Target, a gammaproteobacterial Regulator of ribonuclease activity B domain-containing protein: MRKLLISLMAMLGFSGVQAAEFPPNVEMNAKTIQALIDAGSDPSKPHPLEHHFYCFSSDLLKKLMAKGESLGYRVANVGDNVHDGTHYWYGDLIKETVLDIKVINSENSLMLKLASEFDADYDGWGTPVVE

Starting minibinder, 63 residues: MTVEEIMKKYDADIIIEMILDGKKFMSFTQKRLNFYEILEVEPDYNEDDNTLIIYEEVIPKKQ

A model of the two together, with the target as the first chain:
């Protein structure tokens, strides 16, 4: 099913789109953007948008963070914790981003691809209100 | 229900509105809460879309 959908998207000439392999969470992205607007954000302004990752390997998390830096993201909030007896490592990739649903969905898809490449989990994004 | 009870029972997608260093911060996450101390509040849980919103000031945990 997903392979057929990817083929169909490619035949329609969507350059650089990989929606079938790494579909963004459109509903949560839209809800989070609207929550920011309701809280006072100006969606046309750049926000320091933090993408949250966690992993069960310190080495793989470090490689994921390094890959993000090579793509122009800032690394922050790197560490580890134990939750329900499970040790995990976490880190953020941060980039200035306007609150445009198309931009956020594209970023979300890229972050899901990065997480998959390093056997990590993408745990959403967050940002402060920018009026 | 408490935030912890909802997360354990429903594995809900969470949107957090918090105050961090005097600024409003919004995030969606399932695991981000492990970085912050959540003050007791009654969350806004929507059963229809399994979404939890927390309207409270949070304090980062020391690590």

The site comprised a helical face of the target (E27 to A39), a strand running from D123 to P128, and neighbouring sheet and loop residues including E50, H52, Y54, Y88 and Y90. The binder's second strand paired with the target backbone at T127 and V129, and the following loop and second helix lay against the sheet. All structures and all effects of edits were computed, not measured. Each mutant was made from, and compared with, the current lead, initially the starting design. Edits always refer to the binder.

F25->N was expected to weaken the complex with the target. In the second strand, F25 had rested against target E50, G126, T127 and P128. The mutant could not be placed reliably, perhaps because a small amide cannot cover the surface that the ring did.

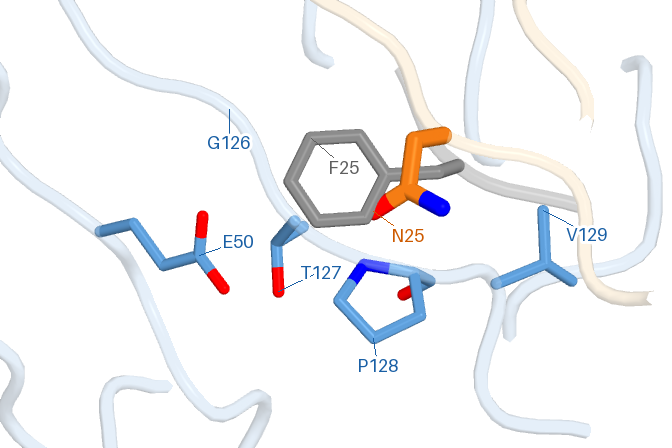
F25->N beside target E50 and G126 to V129, with the old side chain gray, the new one orange and target residues blue. Dashes in these pictures mark polar contacts in a single prediction; some don't hold up in repeat predictions, and the text doesn't count them.

Together, M26->G and Q30->M decreased predicted affinity. Binder M26 had touched target A35 and L36 while pairing with the T127 backbone, whereas loop residue Q30 only grazed target D123. No dependable complex emerged. Glycine may have removed packing and loosened the strand, although the edits were not separated.

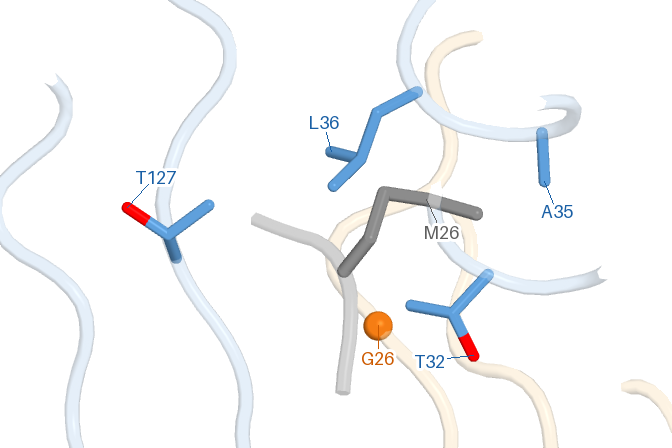
M26->G near target T32, A35, L36 and T127.

In the D13->R, K24->M mutant, modelled recognition of the target was poorer. First-strand D13 had contacted target M28, and second-strand K24 had lain along target V129, sharing a backbone hydrogen bond. The new binding geometry was uncertain, leaving the cause unresolved.

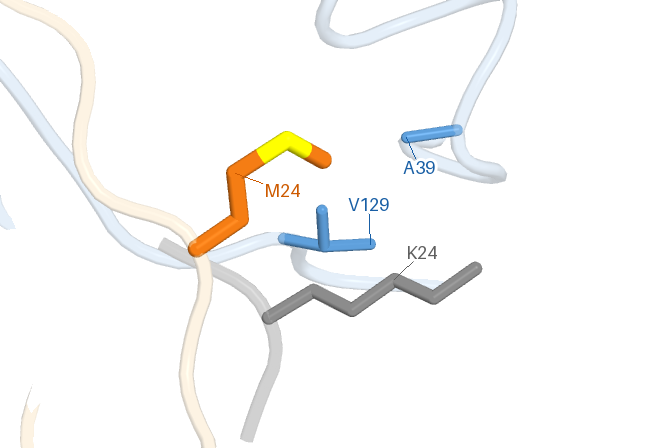
K24->M near target A39 and V129.

S27->V, K31->W and R32->Q were jointly expected to weaken the complex. Strand residue S27 had made only marginal contact. In the second helix, binder K31 had met target Y54 and D123, and R32 had formed salt bridges with target E50 and D92. The mutant had no well-defined placement; removing two positive charges beside these acids may have contributed.

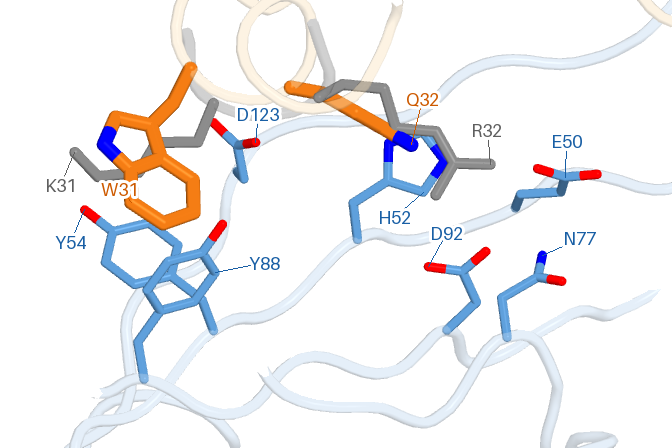
R32->Q and K31->W among target E50, H52, Y54, Y88, D92 and D123.

Combining F25->K, F28->N and Q63->R lowered predicted affinity. Binder F25 had covered the target strand, loop residue F28 had contacted target M28, T32, G124 and W125, and terminal Q63 had hydrogen-bonded to target N81. Two aromatic contacts were removed at once, and without a trustworthy arrangement no single edit could be blamed.

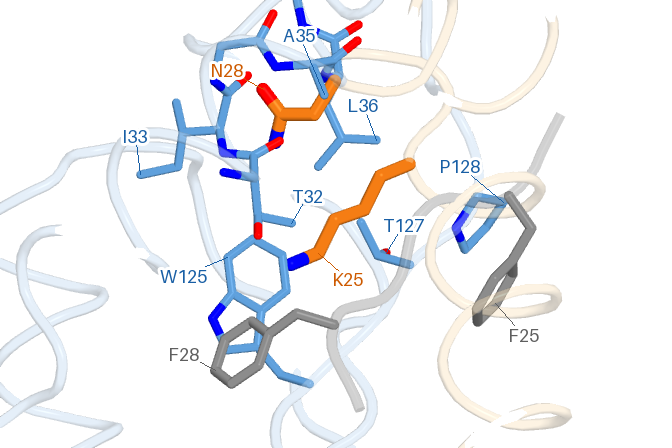
F28->N and F25->K overlaid on the earlier pose, near target T32, L36, W125, T127 and P128.

With F28->T, T29->R and Q63->I, predicted recognition was essentially intact. Binder T28 still touched target M28 and T32 and added hydrogen bonds to the W125 backbone. However, R29 lost threonine's hydrogen bonds to target D123, and I63 lost the bond to target N81. Gains and losses may have cancelled, and the edits were not kept.

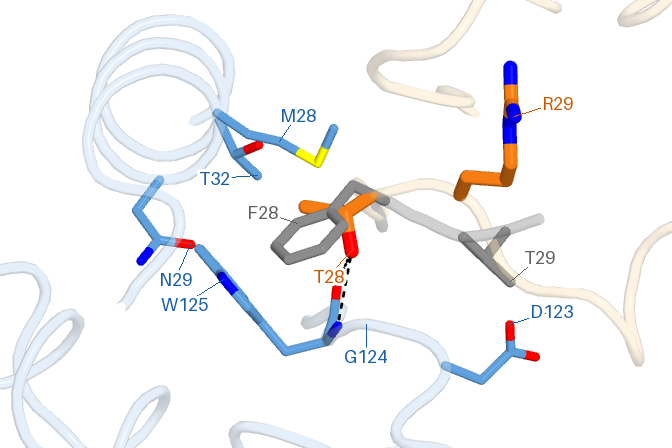
F28->T and T29->R beside target M28, T32, D123 and W125.

S27->F with D49->W was predicted to weaken the complex. Binder S27 had just reached target H52, W125 and G126, and loop residue D49 had leaned on target K31. The large rings may have crowded the interface, but the modelled placement was too uncertain to show this.

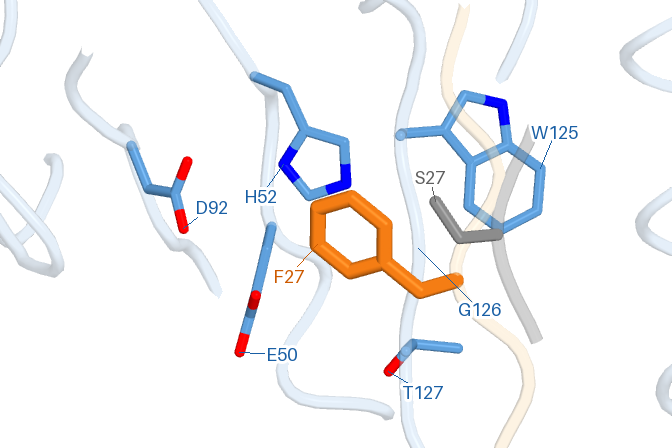
S27->F overlaid on the earlier pose, near target E50, H52, W125 and G126.

The edits I15->Y, D49->N and Q63->D decreased computed affinity. First-strand I15 had sat against target M28 and K31, D49 against that same lysine, and Q63 beside target N81. The mutant adopted no reliable orientation, so its contacts offered no explanation.

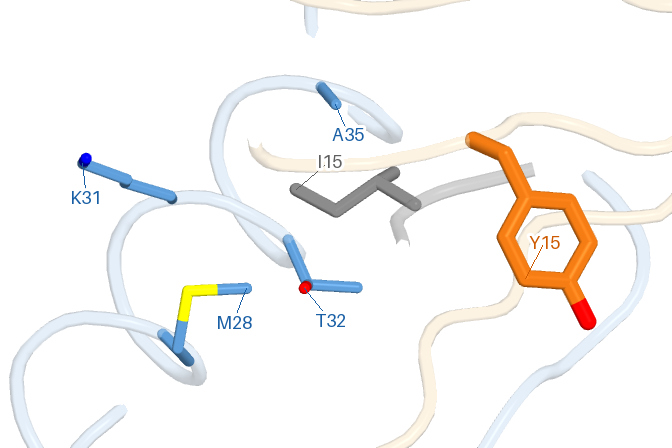
I15->Y facing target M28, K31, T32 and A35.

In the F28->N, F35->R mutant, predicted recognition was far better. Binder N28 stayed against target M28 and added hydrogen bonds to T32 and the W125 backbone. In the second helix, position 35 exchanged contact with target Y90 for a salt bridge to E50 and a hydrogen bond to N77, while binder R32 gave up its salt bridges. Both new side chains plausibly satisfied polar groups that phenylalanine could not, though their shares were not separable. F28->N had earlier fared worse alongside F25->K and Q63->R, so context mattered. This mutant became the current lead.

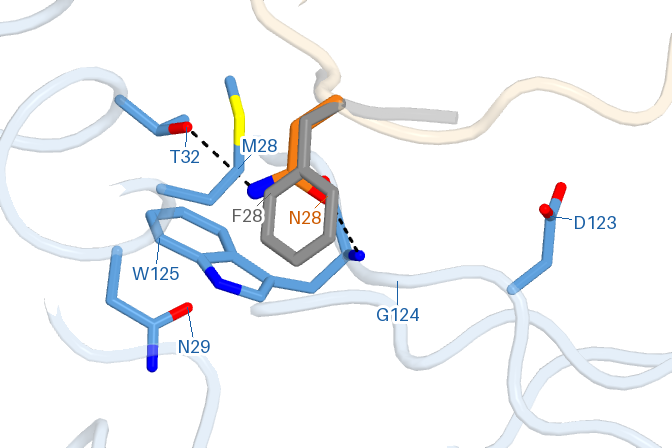
F28->N among target M28, T32, G124 and W125.

R35->M with N50->T was expected to weaken the complex greatly. Binder M35 touched target N77 and Y90 but could not form the salt bridge to E50, which reverted to binder R32. Fourth-strand T50 gained hydrogen bonds to target K31. The lost charge at position 35 was a plausible cause, but was not tested alone.

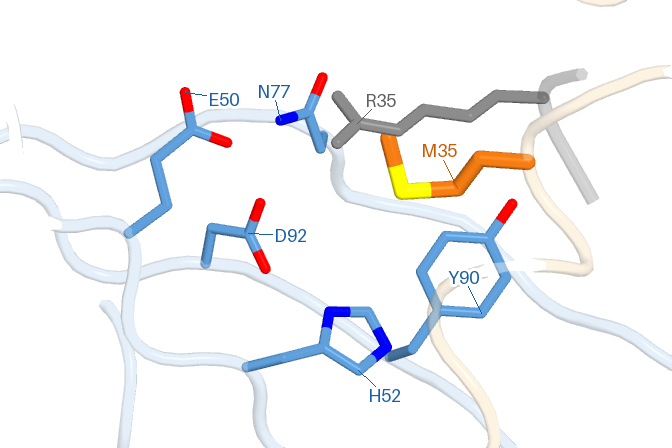
R35->M near target E50, N77, Y90 and D92.

Introducing D13->E and R32->F reduced predicted affinity. Binder E13 retained contact with target M28 but lost the salt bridge that D13 made to target K31 in the current lead. F32 settled against target H52, and its backbone no longer bonded to Y88. The new packing may not have repaid these polar losses.

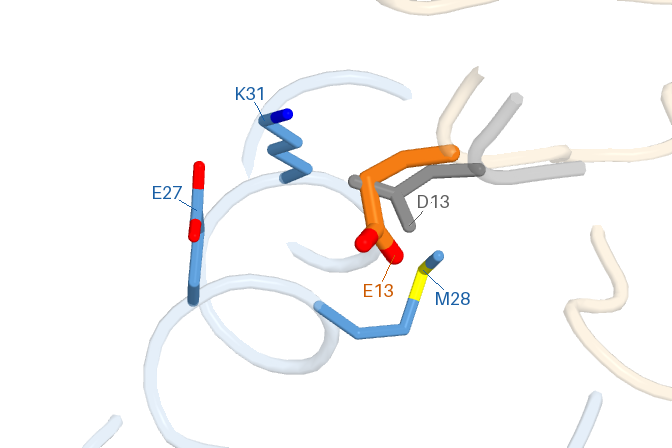
D13->E beside target E27, M28 and K31.

In the K24->L, N50->Y mutant, modelled recognition was much poorer. Binder L24 preserved the contacts with target V129, and Y50 found no stable partner where N50 had brushed target K31. These small local differences did not explain so large an effect, although contacts also shifted around binder N28, T29 and R32.

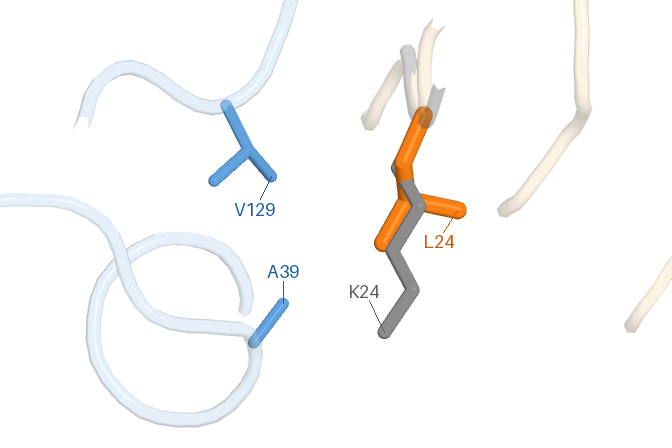
K24->L beside target A39 and V129.

D13->Y and K31->M were expected to leave the complex about unchanged. Binder Y13 traded the salt bridge with target K31 for packing and a hydrogen bond to E27, removing a close pairing of like charges. Binder M31 kept the contacts with target Y54, Y88 and D123 and added H52, suggesting that charge was dispensable here. The current lead was retained.

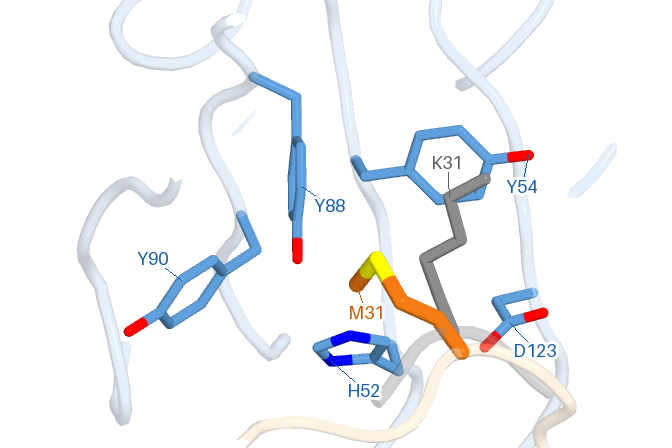
K31->M among target H52, Y54, Y88 and D123.

The K31->R and R32->L pair did not appreciably alter predicted affinity. Binder R31 remained against target Y54 and Y88 and formed salt bridges with D121 and D123. L32 met target H52, its backbone bonding to Y54 instead of Y88. The added salt bridges brought no evident net benefit, and this mutant was set aside.

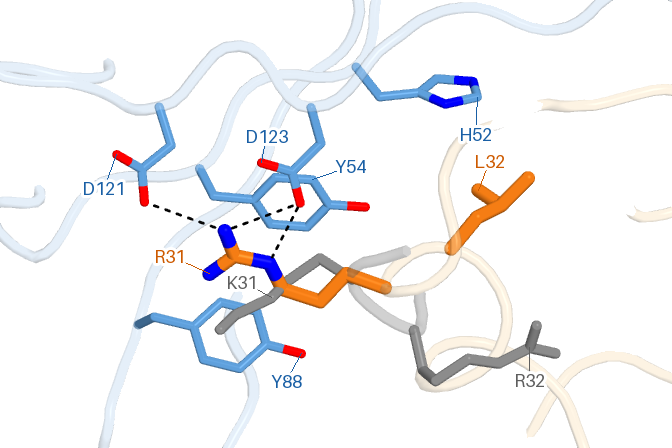
K31->R and R32->L near target H52, Y54, Y88, D121 and D123.

With E4->M, N28->L and T29->N, computed recognition was far poorer. First-helix position 4 lost its hydrogen bond to target H83. Binder L28 kept backbone pairing with target W125 but lacked asparagine's side-chain bonds to T32 and W125. Binder N29 bonded to target H52 while losing G124 and W125. The result fitted a preference for a small polar residue at position 28 without isolating it.

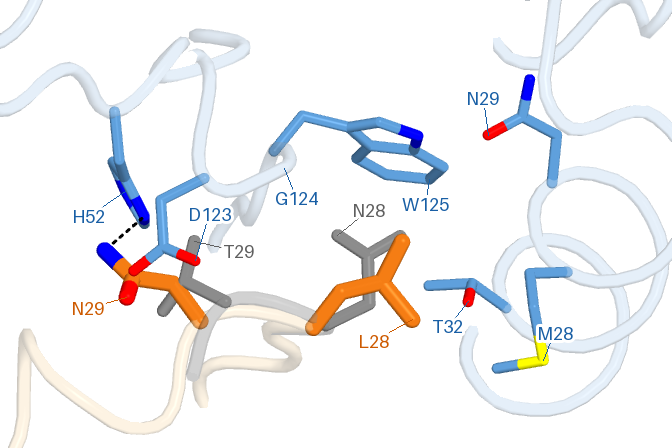
N28->L and T29->N beside target M28, T32, H52, D123 and W125.

M26->V was expected to strengthen the complex. Binder V26 kept the contact with target L36 and the backbone bond to T127, but no longer reached A35. The contacts did not explain the gain; a β-branched residue may have steadied the pairing strand, consistent with the poorer glycine-containing mutant. The edit was carried into the current lead.

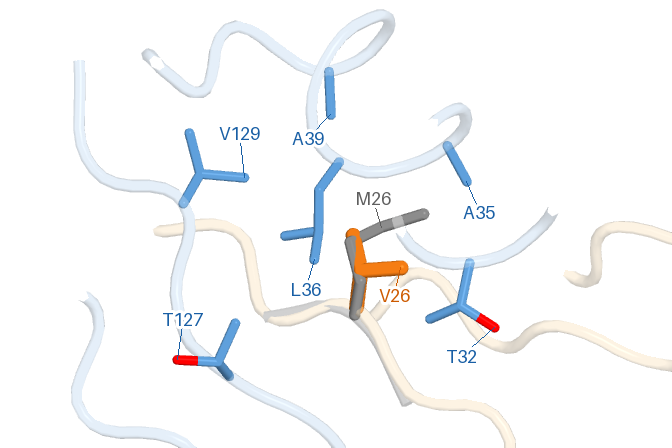
M26->V near target A35, L36 and T127.

Together, I15->W, T29->Y and R32->L sharply decreased predicted affinity. Binder W15 gained a hydrogen bond to target T32 but lost isoleucine's contacts with M28 and A35. Y29 lost contact with target W125, and L32 met target H52 where arginine had only skimmed N81 and Y88. Excess bulk at position 15 or 29 was a possible cause.

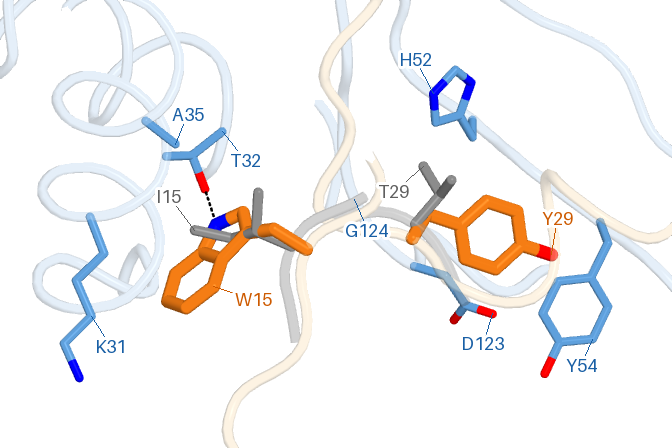
T29->Y and I15->W near target K31, T32, A35, H52 and D123.

In the T29->A, R32->L, E56->V mutant, predicted recognition was better. Binder A29 stayed against target H52, D123 and G124, though not W125, and L32 again contacted H52. Fourth-strand position 56 had no persistent target contact before or after. R32->L had now accompanied neutral, poorer and better outcomes, so the benefit could be assigned only to the combination. All three edits entered the current lead.

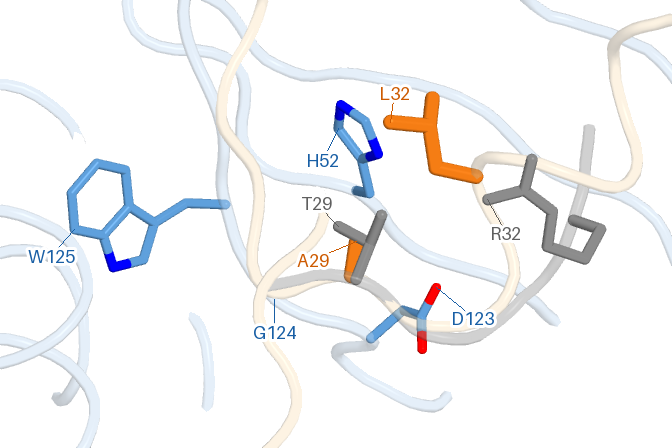
T29->A and R32->L beside target H52, D123, G124 and W125.

E4->S, K31->H and N34->T were expected to leave the complex essentially unchanged. Binder S4 lost the bond to target H83 but also removed a negative charge near D84. H31 exchanged contact with target Y88 for a side-chain hydrogen bond to D123. Second-helix T34 kept bonds to target N81 and Y88 while leaving H83. These trades appeared to balance, and the edits were not adopted.

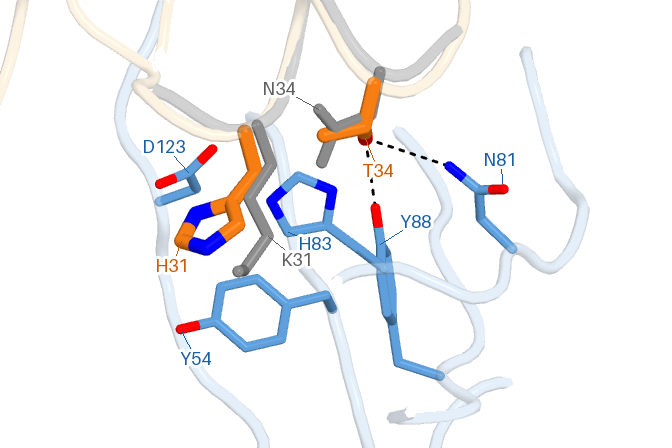
K31->H and N34->T among target Y54, N81, H83, Y88 and D123.

The best design overall carried M26->V, F28->N, T29->A, R32->L, F35->R and E56->V. It was predicted to bind far better than the start, with a confidently modelled interface.

Final sequence: MTVEEIMKKYDADIIIEMILDGKKFVSNAQKLLNRYEILEVEPDYNEDDNTLIIYVEVIPKKQ

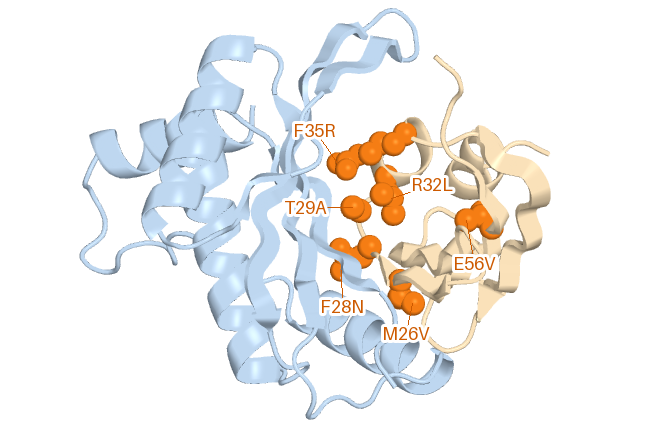
The final complex, with the target pale blue, the binder pale orange and side chains that differ from the start as orange spheres.

Overall, the predictions favored a binder whose residues 24 to 28 paired with the target backbone at V129, T127 and W125. Along this stretch they favored phenylalanine at 25, over target G126 to P128, and valine at 26, against target L36; only these two preferences rested on single edits. At 28 they favored a small polar side chain, with asparagine bonding to both target T32 and the W125 backbone.

Against the target sheet, the favored combination had a small residue at binder position 29, leucine at 32 beside target H52, and arginine at 35 near the acidic pair E50 and D92, bridging to D92 in the final model. Binder position 31 accepted methionine, arginine or histidine against target Y54. On the helical face, binder D13, I15, D49 and T51 surrounded target K31.

The predictions disfavored replacing binder F25 with a polar residue. On the less direct evidence of combined edits, they also disfavored glycine at 26, leucine at 28, large aromatics at 15, 27 or 29, hydrophobic replacements for K24, and loss of the positive charge at 35.